Interface edits in a nanobody against Corynebacterium callunae methylated-DNA--protein-cysteine methyltransferase

The nanobody covered a mostly helical surface of the methyltransferase, where the first helix and both ends of the chain presented hydrophobic side chains alongside acidic ones. No binding was measured, and all structures and effects described here were computed predictions.

Target sequence: MEELDFMVLSLVDAIPPGRVATYGDIAALAGTGPRQVGRIMAEKGQLSNWWRVVRFDGGSQVAAAAKLKWESEGIAHSTGRNPKVRMQSHRLSETELLSLSVY

Starting nanobody: QVQLQESGGGLVQAGGSLRLSCAASGTTYIPLLYGWYRQAPGKQREWVAGINNKNRTPYADFVKGRFTISRDNAKNTVFLQMNSLKPEDTAVYYCNRYLGPRSIEKGPWGKGTQVTVSS

Predicted starting complex, target first:
Amino acid sequence: MEELDFMVLSLVDAIPPGRVATYGDIAALAGTGPRQVGRIMAEKGQLSNWWRVVRFDGGSQVAAAAKLKWESEGIAHSTGRNPKVRMQSHRLSETELLSLSVY
Amino acid sequence: QVQLQESGGGLVQAGGSLRLSCAASGTTYIPLLYGWYRQAPGKQREWVAGINNKNRTPYADFVKGRFTISRDNAKNTVFLQMNSLKPEDTAVYYCNRYLGPRSIEKGPWGKGTQVTVSS
């Protein structure tokens, strides 16, 4: 495993239950780009709370599996064949993102 | 200002073991993650192992199950248990920590602790 991979996965695990961040949010925190975060999550995301990272519009490539996790955490999402997280209610704010990893 | 102090290095024969410690002072915050790094003469510093706030402990591929990272949050200290040491493990070992985006840079490096593995 590479150090960047570990940083990204650790930030994802720091997202509180019931909340989400975008790939871009995580990229900014880790000092990398959204494409690199997407690659890391595709390859190693199962080692983390992967359902808490979504696209900017709240969508997910694995929406069916993610929906089960969203429901277990009370993460509101749209209905239909392409469920999307209700980002206004669940996306971490900039202040909240900057507070991840401080304890 | 956070200060890091590594200890526990020394001279050991191949196949031996050492336990490294790294204490952080100047802060009460527990980091998102600690990392151990090493630097041999004429080489770049390289990541060895990490531990995060969920106790996930990944290792660089060259570790091959020989090292174990751990931490004691009450003492703000991280450890590296090094077993089955090889001459190629000879290096100065450093720790560092990551506190998140307002501290996206790692803190200042300590002096490190020398590990020398003889054949």
């Amino acid at each position: 495993m590479e150090e960047l991979d570990f940083m990204v996965l650790s930030l994802v695990d720091a997202i509180p239950p019931g909340r989400v961040a975008t790939y871009g949010d995580i990229a900014a925190l880790a000092g990398t780009g959204p494409r690199q975060v997407g690659r890391i999550m595709a390859e190693k995301g199962q080692l983390s709370n992967w359902w808490r990272v979504v696209r900017f519009d709240g969508g997910s490539q694995v929406a069916a599996a993610a929906k089960l996790k969203w429901e277990s955490e009370g993460i509101a999402h749209s209905t239909g064949r392409n469920p999307k997280v209700r980002m206004q209610s669940h996306r971490l704010s900039e202040t909240e993102l900057l507070s991840l990893s401080v304890y | 200002q956070v200060q890091l102090q590594e200890s526990g290095g020394g001279l050991v024969q191949a196949g031996g073991s050492l336990r490294l410690s790294c204490a952080a002072s100047g802060t009460t915050y527990i980091p998102l993650l600690y990392g151990w790094y090493r630097q041999a003469p004429g080489k770049q510093r390289e990541w060895v192992a990490g531990i995060n706030n969920k106790n996930r402990t990944p290792y660089a591929d060259f570790v091959k199950g020989r090292f174990t990272i751990s931490r004691d949050n009450a003492k703000n200290t991280v450890f590296l248990q090094m077993n089955s040491l090889k001459p190629e493990d000879t290096a100065v070992y450093y720790c560092n920590r990551y506190l998140g985006p307002r501290s996206i840079e790692k803190g200042p490096w300590g002096k490190g602790t020398q590990v020398t593995v003889s054949s």

Residues were numbered sequentially along each chain, without an antibody numbering scheme, and belong to the binder unless assigned to the target. Each candidate was built on the best design so far, called the template, and compared with it.

For Gly50Asn, the prediction was much weaker binding. Gly50, in CDR2, had only grazed target Phe6, and with asparagine no reliable complex emerged. A polar amide may have been poorly accommodated beside that aromatic ring.

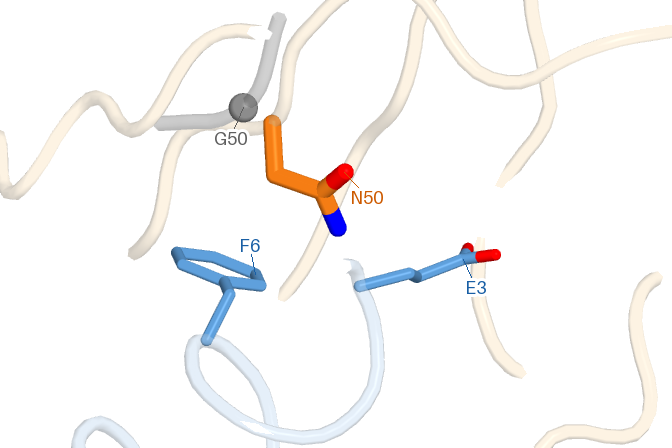
Gly50Asn near target Glu3 and Phe6, with the old side chain gray, the new one orange and target residues blue. Dashes in these pictures mark polar contacts in a single prediction; a bond that most other predictions lack is treated as absent in the text.

The model indicated that Tyr34Leu+Gly50Ile greatly weakened the interface. Tyr34, in CDR1, and Gly50 had both lain at the edge of target Phe6. The candidate could not be placed confidently on the target, and the effects of the two edits could not be separated.

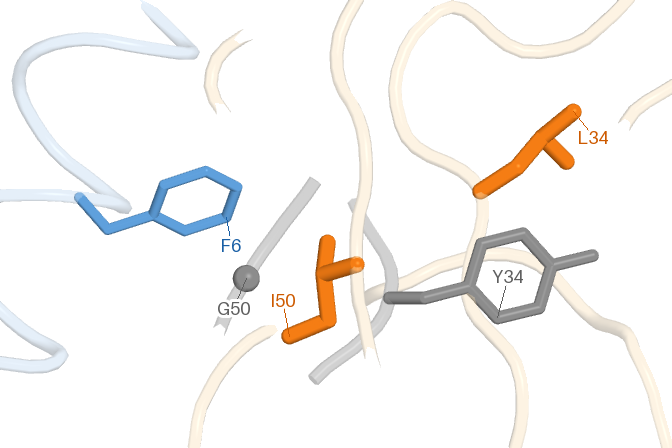
Tyr34Leu+Gly50Ile near target Phe6.

The Arg56His candidate was expected to bind about as well as the template. Arg56, in CDR2, had formed a salt bridge with target Asp13 and a hydrogen bond to the backbone of target Leu47. Histidine only brushed target Phe6 and Asp13, so the arginine's bonds appeared dispensable in this setting. The template was unchanged.

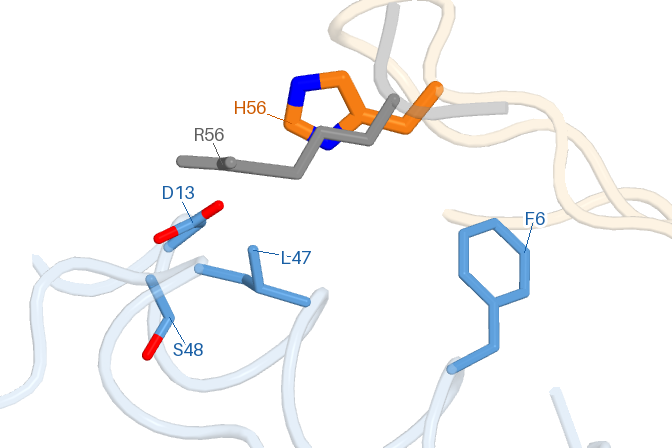
Arg56His with target Phe6, Asp13, Leu47 and Ser48.

Leu33Asn+Arg56Val was predicted to leave the nanobody far less able to bind. Leu33, in CDR1, had rested against target Phe6 and Met7. Asparagine put a polar group at this hydrophobic site, while valine could not reproduce the arginine's polar bonds. No dependable pose was found, and either edit could have been responsible.

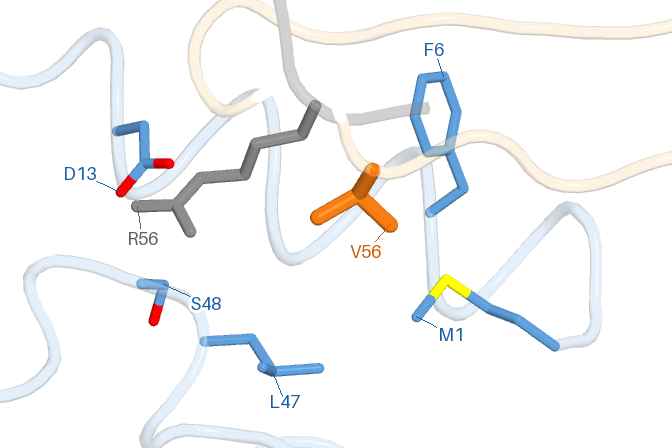
Arg56Val with target Met1, Phe6, Asp13, Leu47 and Ser48.

Gly50Tyr made little difference to computed binding. Unlike glycine, tyrosine packed against target Met1, Glu3 and Phe6, but framework Tyr37 lost its hydrogen bond and packing with target Glu3. Gains and losses may have cancelled, although a large side chain evidently could fit. Gly50 was retained.

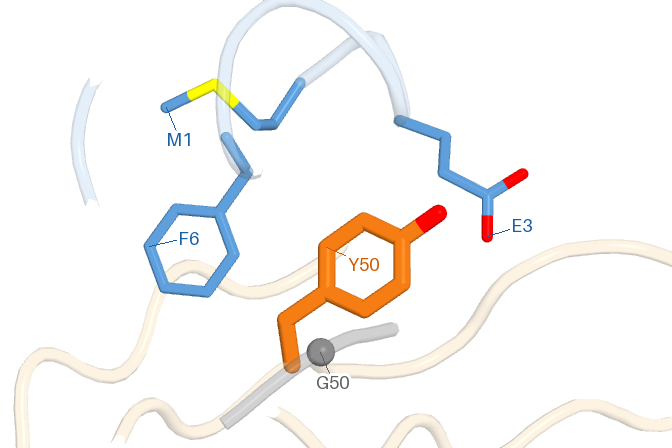
Gly50Tyr with target Met1, Glu3 and Phe6.

The likely result of Asn52Thr+Pro101Ala was much poorer binding. Asn52, in CDR2, had packed on target Phe6 and hydrogen-bonded to target Ser10, while Pro101, in CDR3, had lain against target Leu29 and Leu98. Both replacements were smaller, and no confident complex remained to show which mattered.

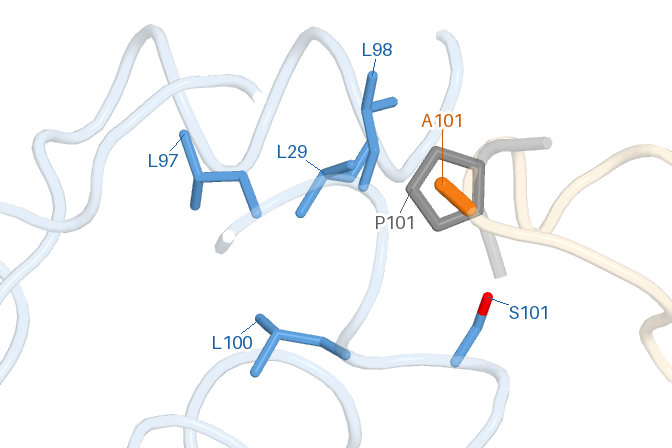
Pro101Ala with target Leu29, Leu97, Leu98, Leu100 and Ser101.

According to the model, Tyr29Asp strengthened the interface. In CDR1, Tyr29 had packed on target Val102, whereas aspartate lay against the neighboring Tyr103. Asn52 also gained a hydrogen bond to target Asp13, and Arg56 gained packing on target Phe6 and Leu9. The benefit may therefore have come from a resettling of CDR2 rather than from the new charge. This candidate became the template.

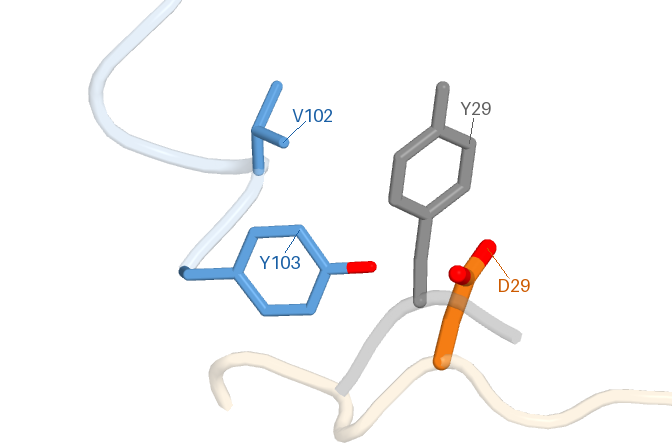
Tyr29Asp with target Val102 and Tyr103.

The Gly50Met+Arg102Leu candidate was expected to bind far less tightly than the template. Methionine reached target Glu3 and Phe6, but framework Trp47 lost its packing on target Glu2, Glu3 and Phe6. In CDR3, Arg102 had skimmed target Leu29 and Leu98, and leucine made no lasting contact. Displacement of Trp47 was a plausible cause, though neither edit was tested alone.

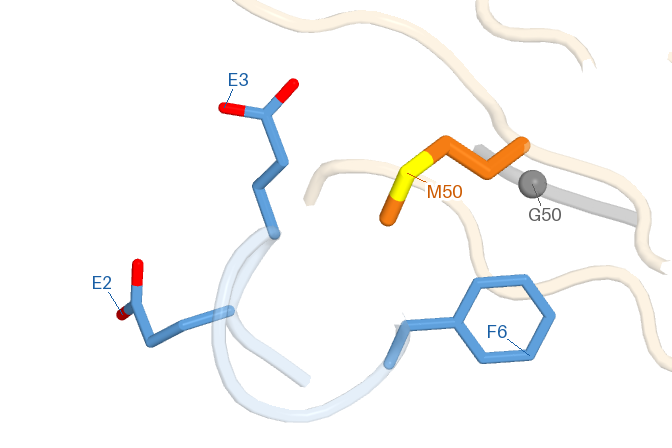
Gly50Met with target Glu2, Glu3 and Phe6.

Leu33Tyr+Tyr98Phe was predicted to leave the nanobody about as able to bind as before. Tyr33 preserved the leucine's packing on target Phe6 and Met7 and added a hydrogen bond to target Glu3. Phe98, in CDR3, lay against target Met7 as the tyrosine had. Both sites thus kept a hydrophobic surface, which may explain the tolerance. Neither edit was carried forward.

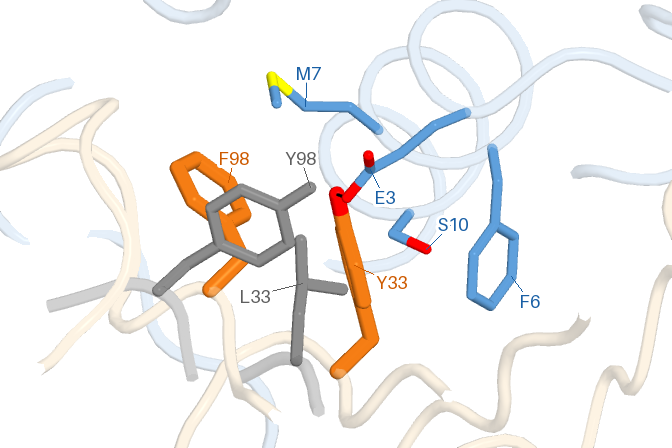
Leu33Tyr+Tyr98Phe with target Glu3, Phe6, Met7 and Ser10.

Asn52Thr on its own made computed binding much weaker. Threonine still packed on target Phe6 but lost the asparagine's hydrogen bonds to target Ser10 and Asp13, probably because its hydroxyl could not reach as far as the amide. This edit might also have sufficed to explain the earlier result with Asn52Thr+Pro101Ala.

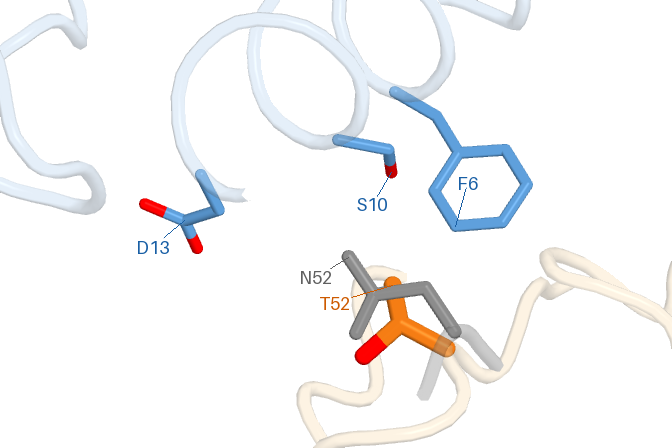
Asn52Thr with target Phe6, Ser10 and Asp13.

For Pro31Leu+Asn53Gly, the prediction was better binding. Position 31, in CDR1, made no persistent target contact as either residue. In CDR2, Asn53 had barely met target Tyr103, whereas Gly53 formed a backbone-to-backbone hydrogen bond with it. Glycine's flexibility may have allowed the closer approach, but an indirect contribution from Leu31 could not be excluded. Both edits entered the template.

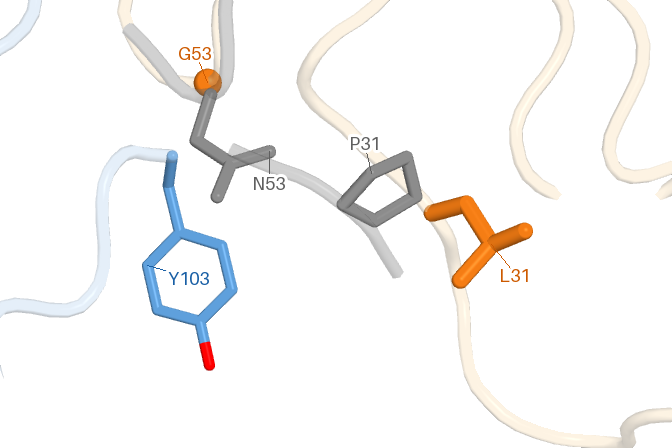
Pro31Leu+Asn53Gly with target Tyr103.

The model indicated that Pro101Ala left the interface about as strong. The proline's packing on target Leu29 and Leu98 gave way to glancing contacts with these and nearby hydrophobic residues. Close packing by the ring seemed unnecessary here, and the template stayed as it was.

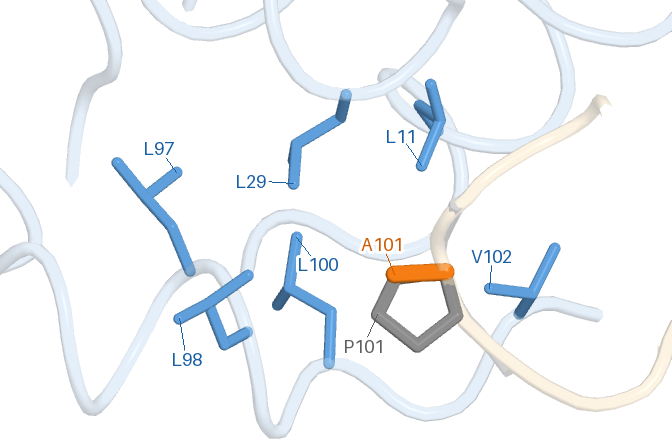
Pro101Ala with target Leu11, Leu29, Leu97, Leu98, Leu100 and Val102.

The Gly50Leu candidate was expected to bind much more weakly than the template. Where glycine had just touched target Phe6, leucine yielded no credible complex. Neither polarity nor size alone accounted for the results at this position, since leucine is nonpolar and the larger tyrosine had been tolerated on an earlier template. Side-chain shape may have mattered.

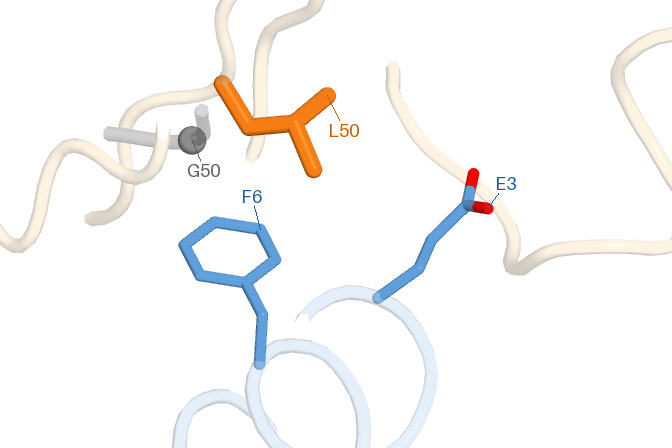
Gly50Leu near target Glu3 and Phe6.

Asn52Ser was predicted to leave the nanobody far less able to bind. Serine kept contact with target Phe6 but gave up packing on target Tyr103 and the hydrogen bonds to target Ser10 and Asp13. As with threonine, a short hydroxyl side chain appeared unable to stand in for the amide.

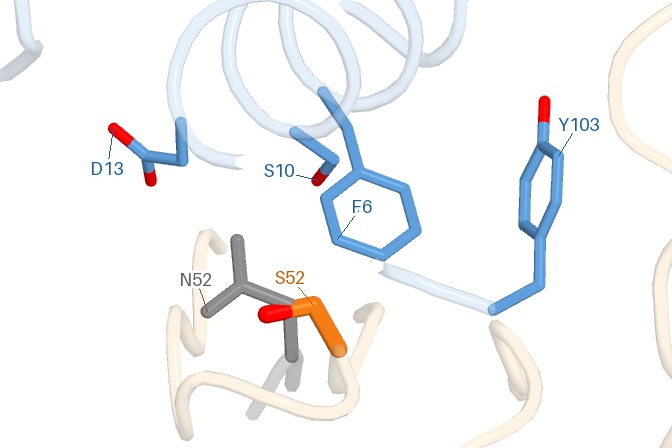
Asn52Ser with target Phe6, Ser10, Asp13 and Tyr103.

Arg56Ile made computed binding much weaker. Arginine had packed on target Leu9 and paired with target Asp13, whereas isoleucine made only marginal contacts, and Asn52 lost its hydrogen bond to that aspartate. Given the earlier tolerance of histidine, lost charge was an incomplete explanation. A branched, nonpolar residue may have disturbed the polar network around target Asp13.

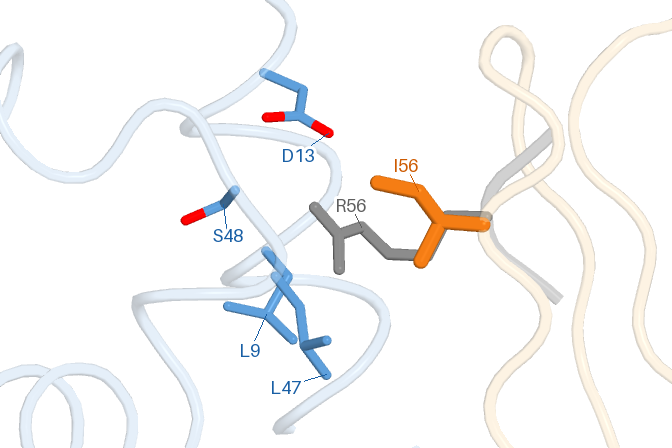
Arg56Ile with target Leu9, Asp13, Leu47 and Ser48.

The likely result of Pro58Gly was better binding. Pro58, in CDR2, had packed on target Met1 and Phe6, which glycine hardly touched. Arg56, however, gained packing on target Phe6 and Asp13 and recovered its hydrogen bond to the backbone of target Leu47. Removing the rigid ring may have let the loop seat the arginine better. This candidate became the template.

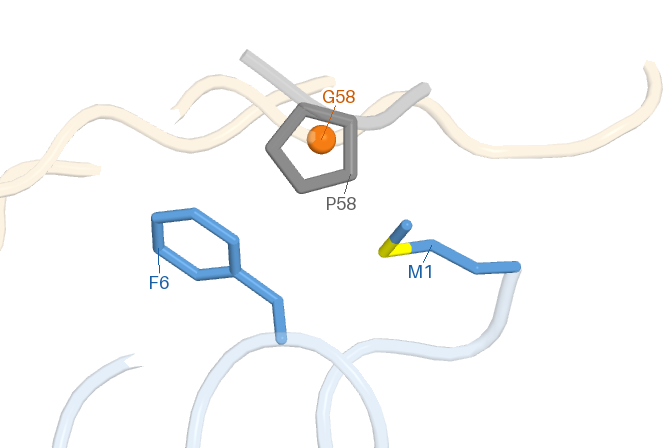
Pro58Gly with target Met1 and Phe6.

According to the model, Arg56Lys weakened the interface. Lysine kept the salt bridge with target Asp13 but lost the packing on target Phe6 and Leu9 and the backbone hydrogen bond with target Leu47. Asn52 again lost its bond to target Asp13. Positive charge alone apparently did not replace the broad guanidinium group, and Arg56 was retained.

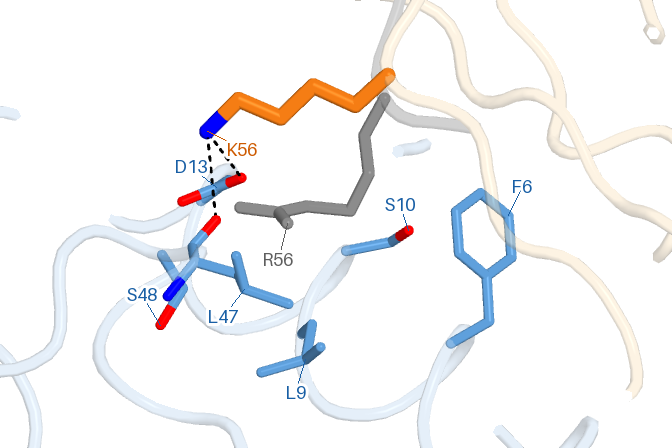
Arg56Lys with target Phe6, Leu9, Ser10, Asp13, Leu47 and Ser48.

The best design overall carried Tyr29Asp+Pro31Leu+Asn53Gly+Pro58Gly. It was predicted to bind far better than the starting nanobody, with a confidently modelled interface.

Final nanobody: QVQLQESGGGLVQAGGSLRLSCAASGTTDILLLYGWYRQAPGKQREWVAGINGKNRTGYADFVKGRFTISRDNAKNTVFLQMNSLKPEDTAVYYCNRYLGPRSIEKGPWGKGTQVTVSS

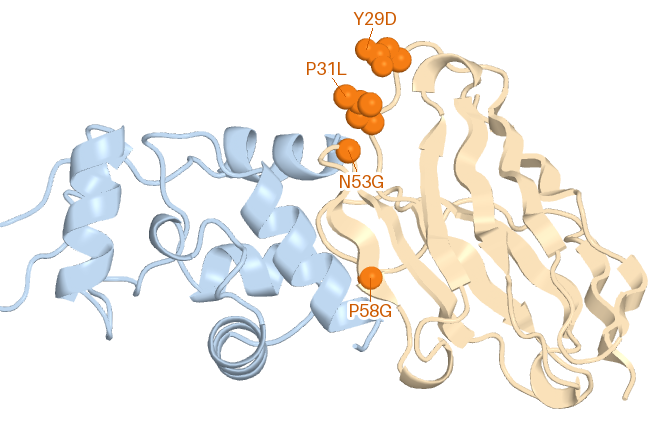
The final complex, with the target pale blue, the binder pale orange and side chains that differ from the start as orange spheres.

Taken together, the predictions favored a binder that covered the hydrophobic face of the target's first helix and satisfied the polar groups around it. The clearest preference was for Asn52, whose amide bonded to target Ser10 and Asp13. Arg56 served best beside it, combining a salt bridge to target Asp13 with packing and a hydrogen bond to the backbone of target Leu47. Hydrophobic or aromatic side chains at positions 33 and 98 suited target Phe6 and Met7. Trp47 covered the start of the target chain, while Tyr37 and Lys106 engaged target Glu3, although these three were never edited.

The predictions also favored aspartate at position 29, glycine at 58, and glycine at 53 together with Leu31, edits accompanied by new CDR2 contacts rather than added side-chain bulk. Position 101 accepted proline or alanine. Position 50 was best left as glycine, with tyrosine the only neutral alternative tried. The residues to avoid were serine or threonine at 52, isoleucine and, less severely, lysine at 56, and asparagine or leucine at 50. Isoleucine or methionine at 50, valine at 56 and asparagine at 33 were also suspect, but were seen only alongside other edits.